# Editing a minibinder against SpoVG

The target was septation protein SpoVG from Pelotomaculum.

Target sequence: MKNHRLDQRVNPDSIEVKTEVDRKLSLDPSYIVRYQLFEDGSFIGDGVVQYHREASHNDIAIPGWIKKTDGSPLPEEILKNIKREIAQAAIQYINQRRQPEK

Starting minibinder sequence: EEEEEEERRRRRRRYPFTITIEYEDENGNEYQFTFILIYEEVEEEGEEEITIRLLVIQNRAGGRPEVTDYLLYRRRRRR

A model of the two together, with the target as the first chain:
């Protein structure tokens, strides 16, 4: 029962999240994040969302029509991971904004 | 000698309103819209310009995401 077989992300049903912050449309505190989702290398959907740095409710809504390749709905834990990856992309972008150029 | 360009403009942006809705049309096409209202004030040498823009994010089942930027209001005023 103790879970020290901790190979994080070894779940073969994991969904890969690719993200890109839109630099032209993202102006603090609003960040526009484009995402693409893949299951086992197969594209299953994409979208665009806003991450608002100062919002008390930063609800990233993944559309319900995005399904696993077998047609089943995305499990809640996977949805949480997708939202986390999107938020992290925005957060990383925010943290890197003040990079000095030579 | 070269100088950096003088900053004569001040720009302030506010995002007073954001809403996301989901919609299904009569043919079963599913959409998710996010509306982002953008208020911007630019002040330059005794002149003020106020713009209000609406950024619309459209996600669609079976289609590509689209983002459209609408200019809703523009006013320029001299001090």
């Amino acid at each position: 029962m103790k879970n020290h077989r901790l190979d994080q992300r070894v779940n073969p049903d994991s969904i890969e999240v690719k993200t890109e912050v839109d630099r032209k449309l993202s102006l603090d505190p609003s960040y526009i994040v484009r995402y693409q989702l893949f299951e086992d290398g197969s594209f299953i959907g994409d979208g665009v969302v806003q991450y608002h740095r100062e919002a008390s409710h930063n609800d990233i809504a993944i559309p319900g029509w995005i399904k696993k390749t077998d047609g089943s709905p995305l499990p809640e834990e996977i949805l949480k991971n997708i939202k986390r990856e999107i938020a992290q992309a925005a957060i990383q972008y925010i943290n890197q904004r003040r990079q000095p150029e030579k | 000698e070269e100088e950096e360009e003088e900053e004569r403009r001040r720009r302030r942006r506010r995002y007073p309103f954001t809403i996301t809705i989901e919609y299904e049309d009569e043919n079963g096409n599913e959409y998710q819209f996010t509306f982002i209202l953008i208020y911007e004030e630019v002040e330059e040498e005794g002149e003020e310009e106020i713009t209000i823009r609406l950024l619309v994010i459209q996600n669609r089942a079976g289609g590509r995401p689209e983002v459209t930027d609408y200019l809703l209001y523009r006013r320029r005023r001299r001090r």

Every structure and binding outcome described here was predicted by computer, and none was measured.

## The end of the third strand

The first design changed binder Arg60 to Ile, and predicted binding was essentially unchanged. Arg60, at the end of the binder's third strand, only grazed the target's Trp65, and isoleucine did the same, so a more hydrophobic side chain found no extra purchase on the ring. On the binder's first strand, contacts with target Leu27, Pro29 and Ser30 passed from Arg13 and Tyr15 to Arg14 and Pro16. The starting sequence remained the running best.

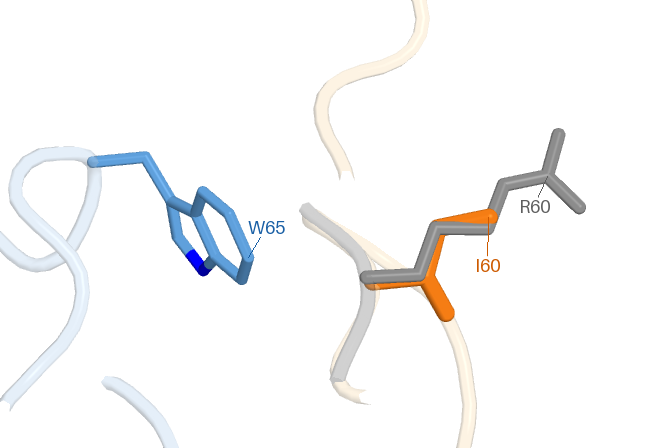
Binder Arg60 to Ile beside target Trp65, with the old side chain in gray, the new one in orange and the target residue in blue. The close-ups each come from a single predicted structure, whose polar contacts are dashed; the description keeps to bonds found in a majority of the models.

## Along the second strand

The second design changed binder Ile36 to Val, an edit computed to be favorable. Both side chains rested against the target's Gln50 from the binder's second strand. Valine is one carbon smaller but keeps the branched shape that suits a strand.

The contacts that changed were on the binder's first strand. Arg14 gained a hydrogen bond to the backbone of target Asp28, and Pro16 settled against target Pro29 and His52. Meanwhile, binder Arg13 let go of target Leu27, and binder Tyr15 left target Pro29 and Ser30. The smaller side chain may have let the neighboring strand seat better. Val36 was carried forward in the new running best.

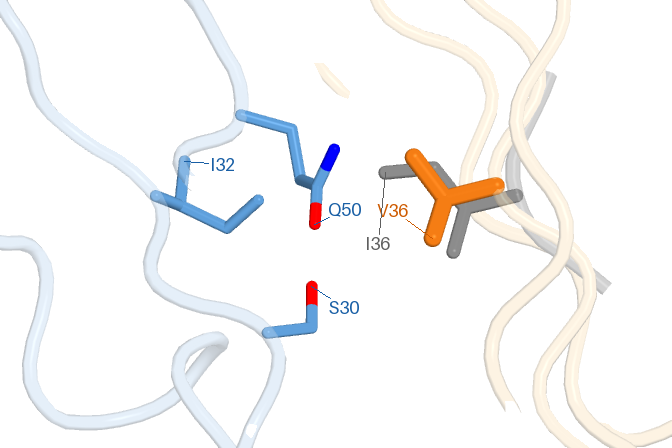
Binder Ile36 to Val, with target Ser30, Ile32 and Gln50.

Next came binder Ile38 to His, which sharply reduced predicted binding. Farther along the second strand, isoleucine had made only glancing contact with target Ser30. Histidine brushed target Leu25, Leu27 and Ser30 without settling against any of them. Binder Arg13 regained target Leu27, but binder Arg14 lost its hydrogen bond to target Asp28. Ile38 may support the local sheet in a way that a polar ring cannot. The edit was dropped.

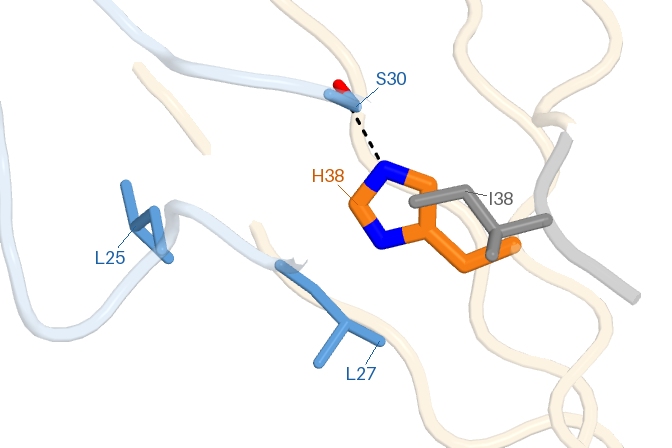
Binder Ile38 to His, with target Leu25, Leu27 and Ser30.

## Facing the target's Trp65

Changing binder Glu30 to Tyr left the design about level with the running best by the score. Glu30, on the second strand, already lay against target Trp65. Tyrosine kept that contact and added no others. Aromatic rings often pair well with tryptophan, but here a ring seemed to offer no more than the short carbon stretch of glutamate, and Glu30 stayed.

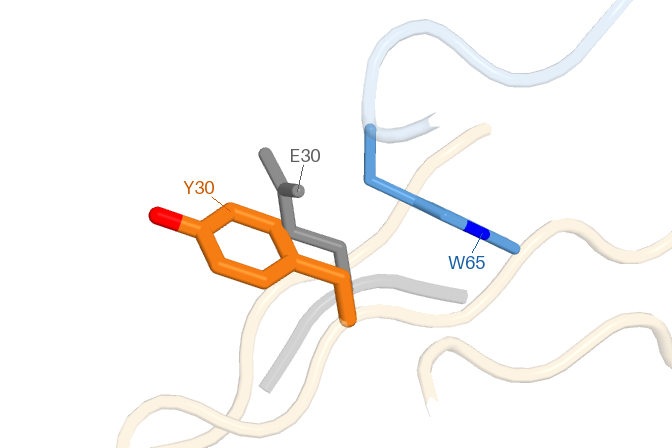
Binder Glu30 to Tyr beside target Trp65.

The following design took binder Glu30 to Trp, and predicted binding was again about the same. The larger ring also leaned on target Trp65, while binder Glu22 picked up a hydrogen bond to the backbone of target Gly64. With three quite different side chains performing alike, position 30 looked tolerant. The running best did not change.

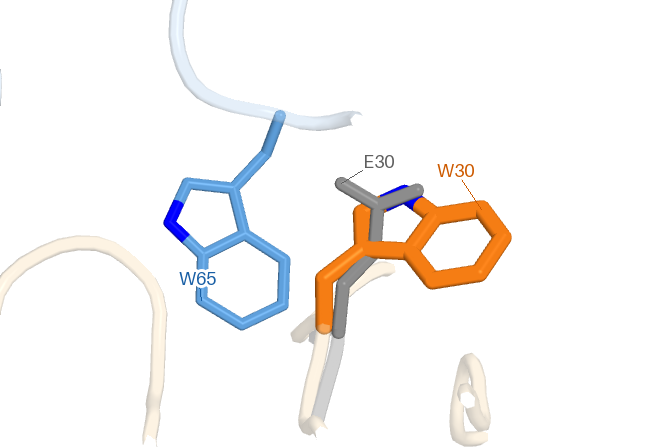
Binder Glu30 to Trp beside target Trp65.

## The third strand and the loop beyond it

Binder Arg53 to Thr was computed to be strongly unfavorable. From the third strand, arginine had just reached target Leu27, whereas the shorter threonine made no consistent contact with the target. The hydrogen bond from binder Arg14 to target Asp28 also disappeared. So faint a direct contact hardly explains so large a drop, and arginine's length or charge may have helped organize this side of the interface. Arg53 was retained.

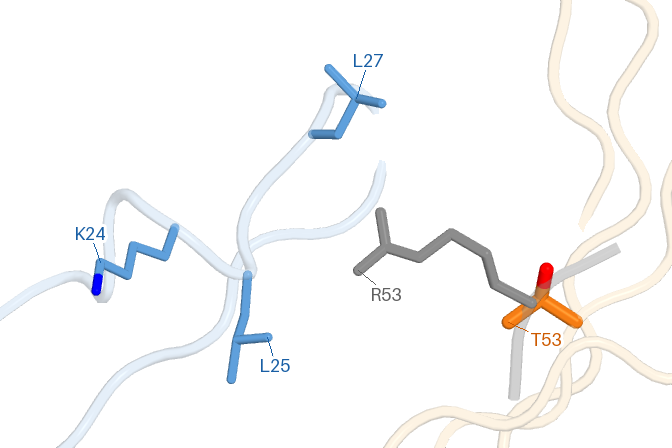
Binder Arg53 to Thr, with target Lys24, Leu25 and Leu27.

Another design changed binder Ala61 to Leu, which was expected neither to help nor to hurt. This residue sat in the loop after the third strand, touching target Trp65. Leucine touched the same ring and reached no new partner, suggesting that alanine's methyl group already supplied the useful contact. The running best kept alanine.

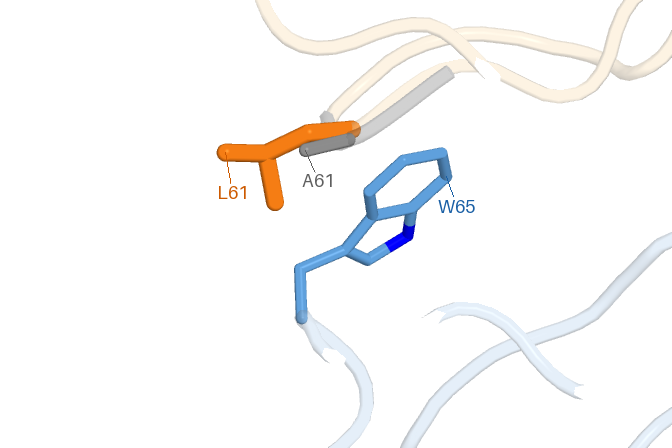
Binder Ala61 to Leu beside target Trp65.

With binder Ile57 changed to Trp, the design was far inferior by the score. Isoleucine, on the third strand, had nestled against target Val48, a natural pairing of two compact hydrophobic side chains. The tryptophan variant could not be placed reliably on the target, so its contacts could not be read. The double ring was probably too bulky for the space, and the edit was discarded.

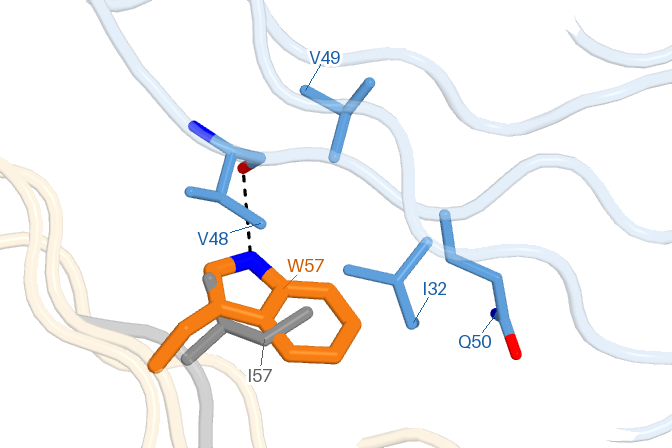
Binder Ile57 to Trp, with target Ile32, Val48, Val49 and Gln50.

Binder Ala61 to Pro made no appreciable difference to predicted binding. Like alanine, proline lay against target Trp65. Its ring restricts the backbone and removes an amide hydrogen, but this loop position apparently accommodated both changes. The running best stayed as it was.

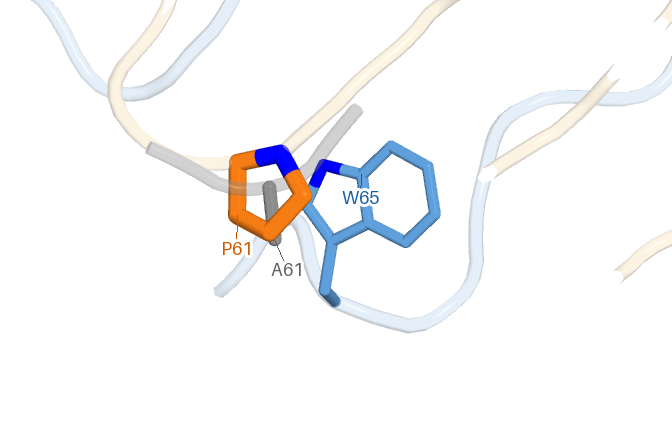
Binder Ala61 to Pro beside target Trp65.

## Near the target's Pro29 and Ser30

Changing binder Ile38 to Pro was expected to hurt a great deal. The light contact with target Ser30 vanished, and the binder shifted on the target. Hydrogen bonds were lost from binder Arg14 to target Asp28 and from binder Thr18 to target Gln50. Proline interrupts the backbone hydrogen bonding of a sheet, so it may have distorted the second strand. Together with the histidine result, this suggested a structural role for Ile38, which was kept.

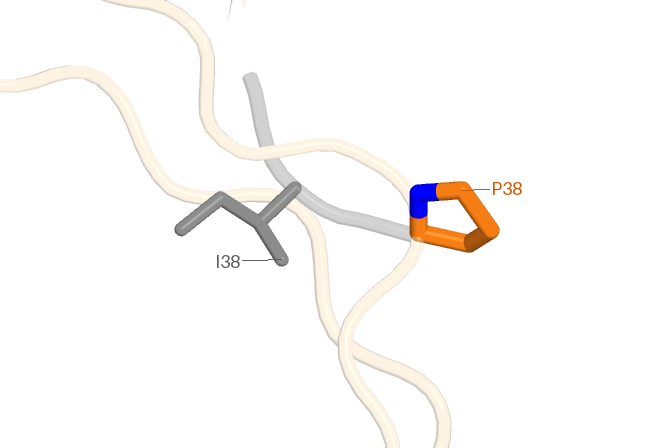
Binder Ile38 to Pro, with the old binder laid onto the new pose and no target residue close enough to draw.

The next design changed binder Pro16 to Ser, and predicted binding was reduced. On the first strand, proline's ring had fitted against target Pro29, Ser30 and His52. Serine exchanged those contacts for a hydrogen bond to His52. A hydroxyl group must give up favorable interactions with water to enter an interface, and the new bond may not have repaid that cost. Pro16 remained in the running best.

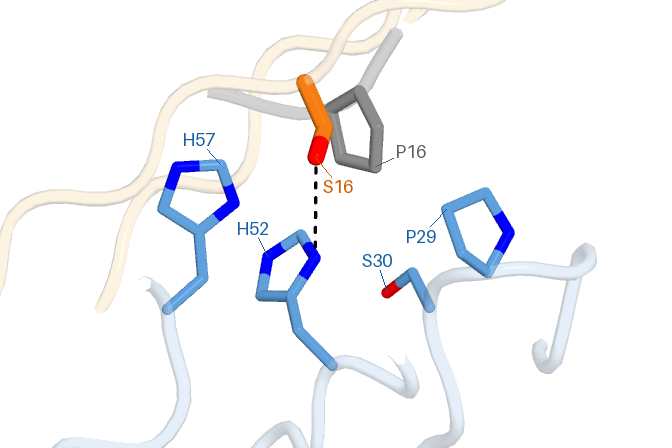
Binder Pro16 to Ser, with target Pro29, Ser30, His52 and His57.

## Around the target's Val48 and Trp65

Binder Ile57 to Lys was computed to be highly unfavorable. Where isoleucine had sat against target Val48, lysine left the model without a trustworthy arrangement of the two proteins. Burying a charge against a hydrophobic surface is costly, which offers a likely explanation. Taken with the tryptophan design, it implied that this site favors a side chain both nonpolar and modest in size. Ile57 stayed.

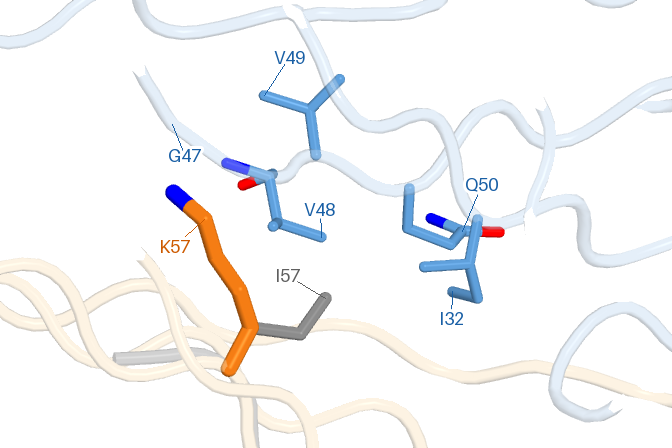
Binder Ile57 to Lys, with the variant laid onto the earlier design's pose beside target Ile32, Gly47, Val48, Val49 and Gln50.

Changing binder Ala61 to Tyr gave a design inferior to the running best by the score. Tyrosine met target Trp65 just as alanine, leucine and proline had, so the contacts did not explain the decline. Perhaps the loop's tolerance stopped short of a large, rigid ring with a polar tip. The edit was not carried forward.

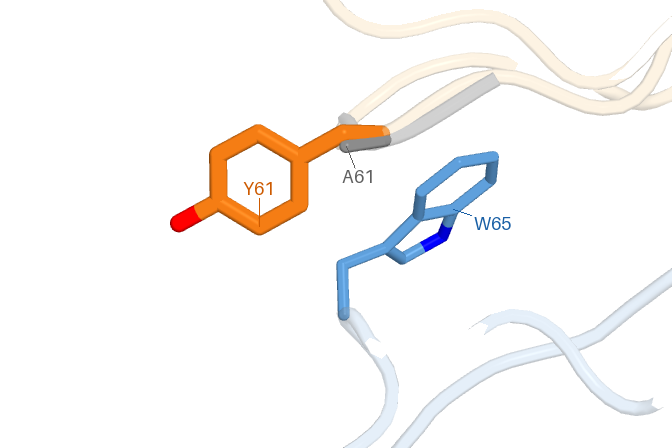
Binder Ala61 to Tyr beside target Trp65.

## The first strand and the amino terminus

When binder Pro16 was changed to Ala, predicted binding improved. Proline's contacts with target Pro29, Ser30 and His52 gave way to a hydrogen bond between alanine's own backbone and His52. Nearby, binder Thr18 now rested against target Gln50 as well as hydrogen bonding to it.

Removing proline frees a backbone amide and can let a strand take a more regular shape. Serine offered that freedom too and fared worse, so the advantage probably came from combining it with a small nonpolar side chain. This design, carrying Ala16 and Val36, became the running best.

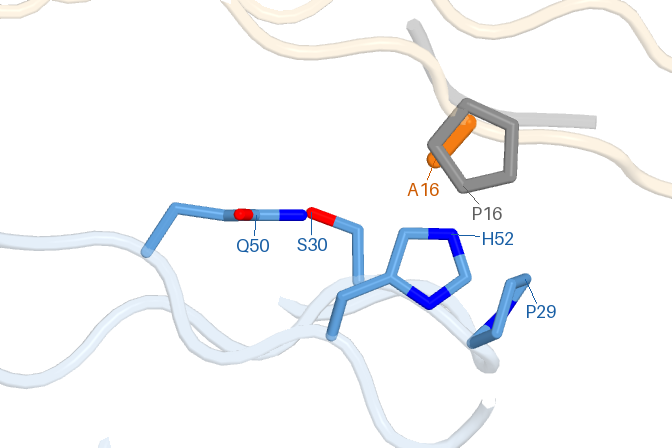
Binder Pro16 to Ala, with target Pro29, Ser30, Gln50 and His52.

Binder Glu1 to Asn was computed to be roughly neutral. At the binder's amino terminus, neither residue held a lasting contact with the target, so removing the side chain's negative charge had little to act on. Binder Ala16 gained a contact with target Pro29, without evident benefit. The running best kept Glu1.

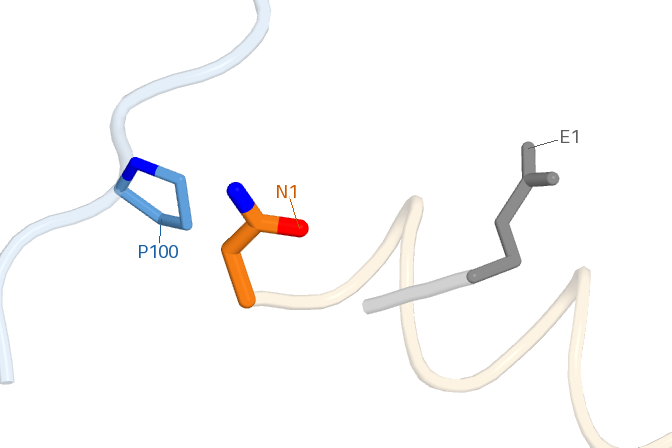
Binder Glu1 to Asn, with the old binder laid onto the new pose and target Pro100 drawn.

Changing binder Arg14 to Thr reduced predicted binding. From the first strand, arginine had stretched along target Leu27 and Pro29 and hydrogen bonded to the backbone of Asp28. Threonine touched target Asp28 and Pro29 but lost both the bond and the Leu27 contact. Binder Thr18 also stopped resting against target Gln50. Arginine plausibly suited this target loop because it joins a long carbon stem to a tip that donates hydrogen bonds. The edit was set aside.

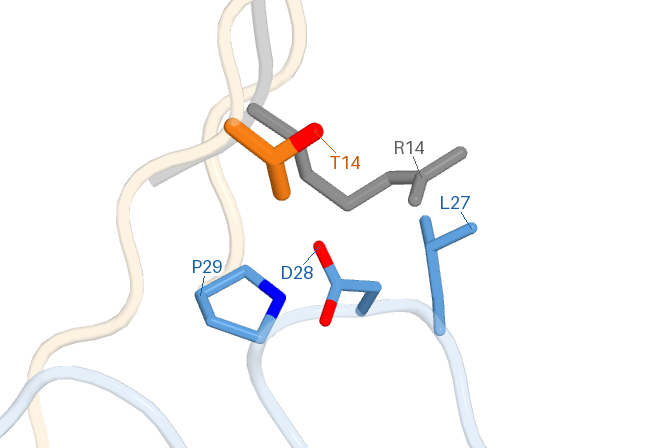
Binder Arg14 to Thr, with target Leu27, Asp28 and Pro29.

## The whole interface

The best design overall carried two edits, Ile36 to Val and Pro16 to Ala. It was far superior to the starting design by the score, and its interface was predicted with confidence.

Final minibinder sequence: EEEEEEERRRRRRRYAFTITIEYEDENGNEYQFTFVLIYEEVEEEGEEEITIRLLVIQNRAGGRPEVTDYLLYRRRRRR

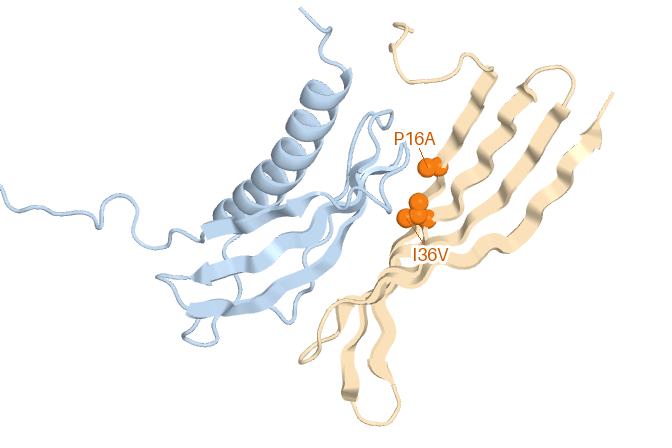
The whole final complex, with the target in pale blue, the binder in pale orange and the side chains from Pro16 to Ala and Ile36 to Val as orange spheres.

## What SpoVG wants from a binder

The predictions favored a hydrophobic center built from compact side chains. Binder Leu55 met target Ile32, binder Ile57 met target Val48, and binder Val67 met target Leu25 and Val48, while binder Pro65 covered target Asp46 through Val48. Only Ile57 was edited in this group, and it accepted neither a bulky ring nor a charge.

On one flank, the predictions favored hydrogen bonds from the binder's first strand: a long arginine at 14 reaching the backbone of target Asp28, a small alanine at 16 presenting its backbone to target His52, and a threonine at 18 engaging target Gln50. Beside them, valine was preferred to isoleucine at binder position 36. Binder Ile38 and Arg53 were worth preserving even though they scarcely touched the target.

On the other flank, binder Glu30, Gln32, Asn59 and Ala61 gathered around target Trp65. The amides of Gln32 and Asn59, which were never edited, also hydrogen bonded to the target backbone at its Ala61 and Val48, respectively. Larger or more hydrophobic side chains around Trp65 brought no predicted gain.

The predictions argued most strongly against tryptophan or lysine at binder position 57, histidine or proline at 38, and threonine at 53. They also disfavored threonine at 14, serine at 16 and tyrosine at 61. What they favored was modest trimming at positions 16 and 36, with the hydrophobic center and the surrounding hydrogen bonds kept in place.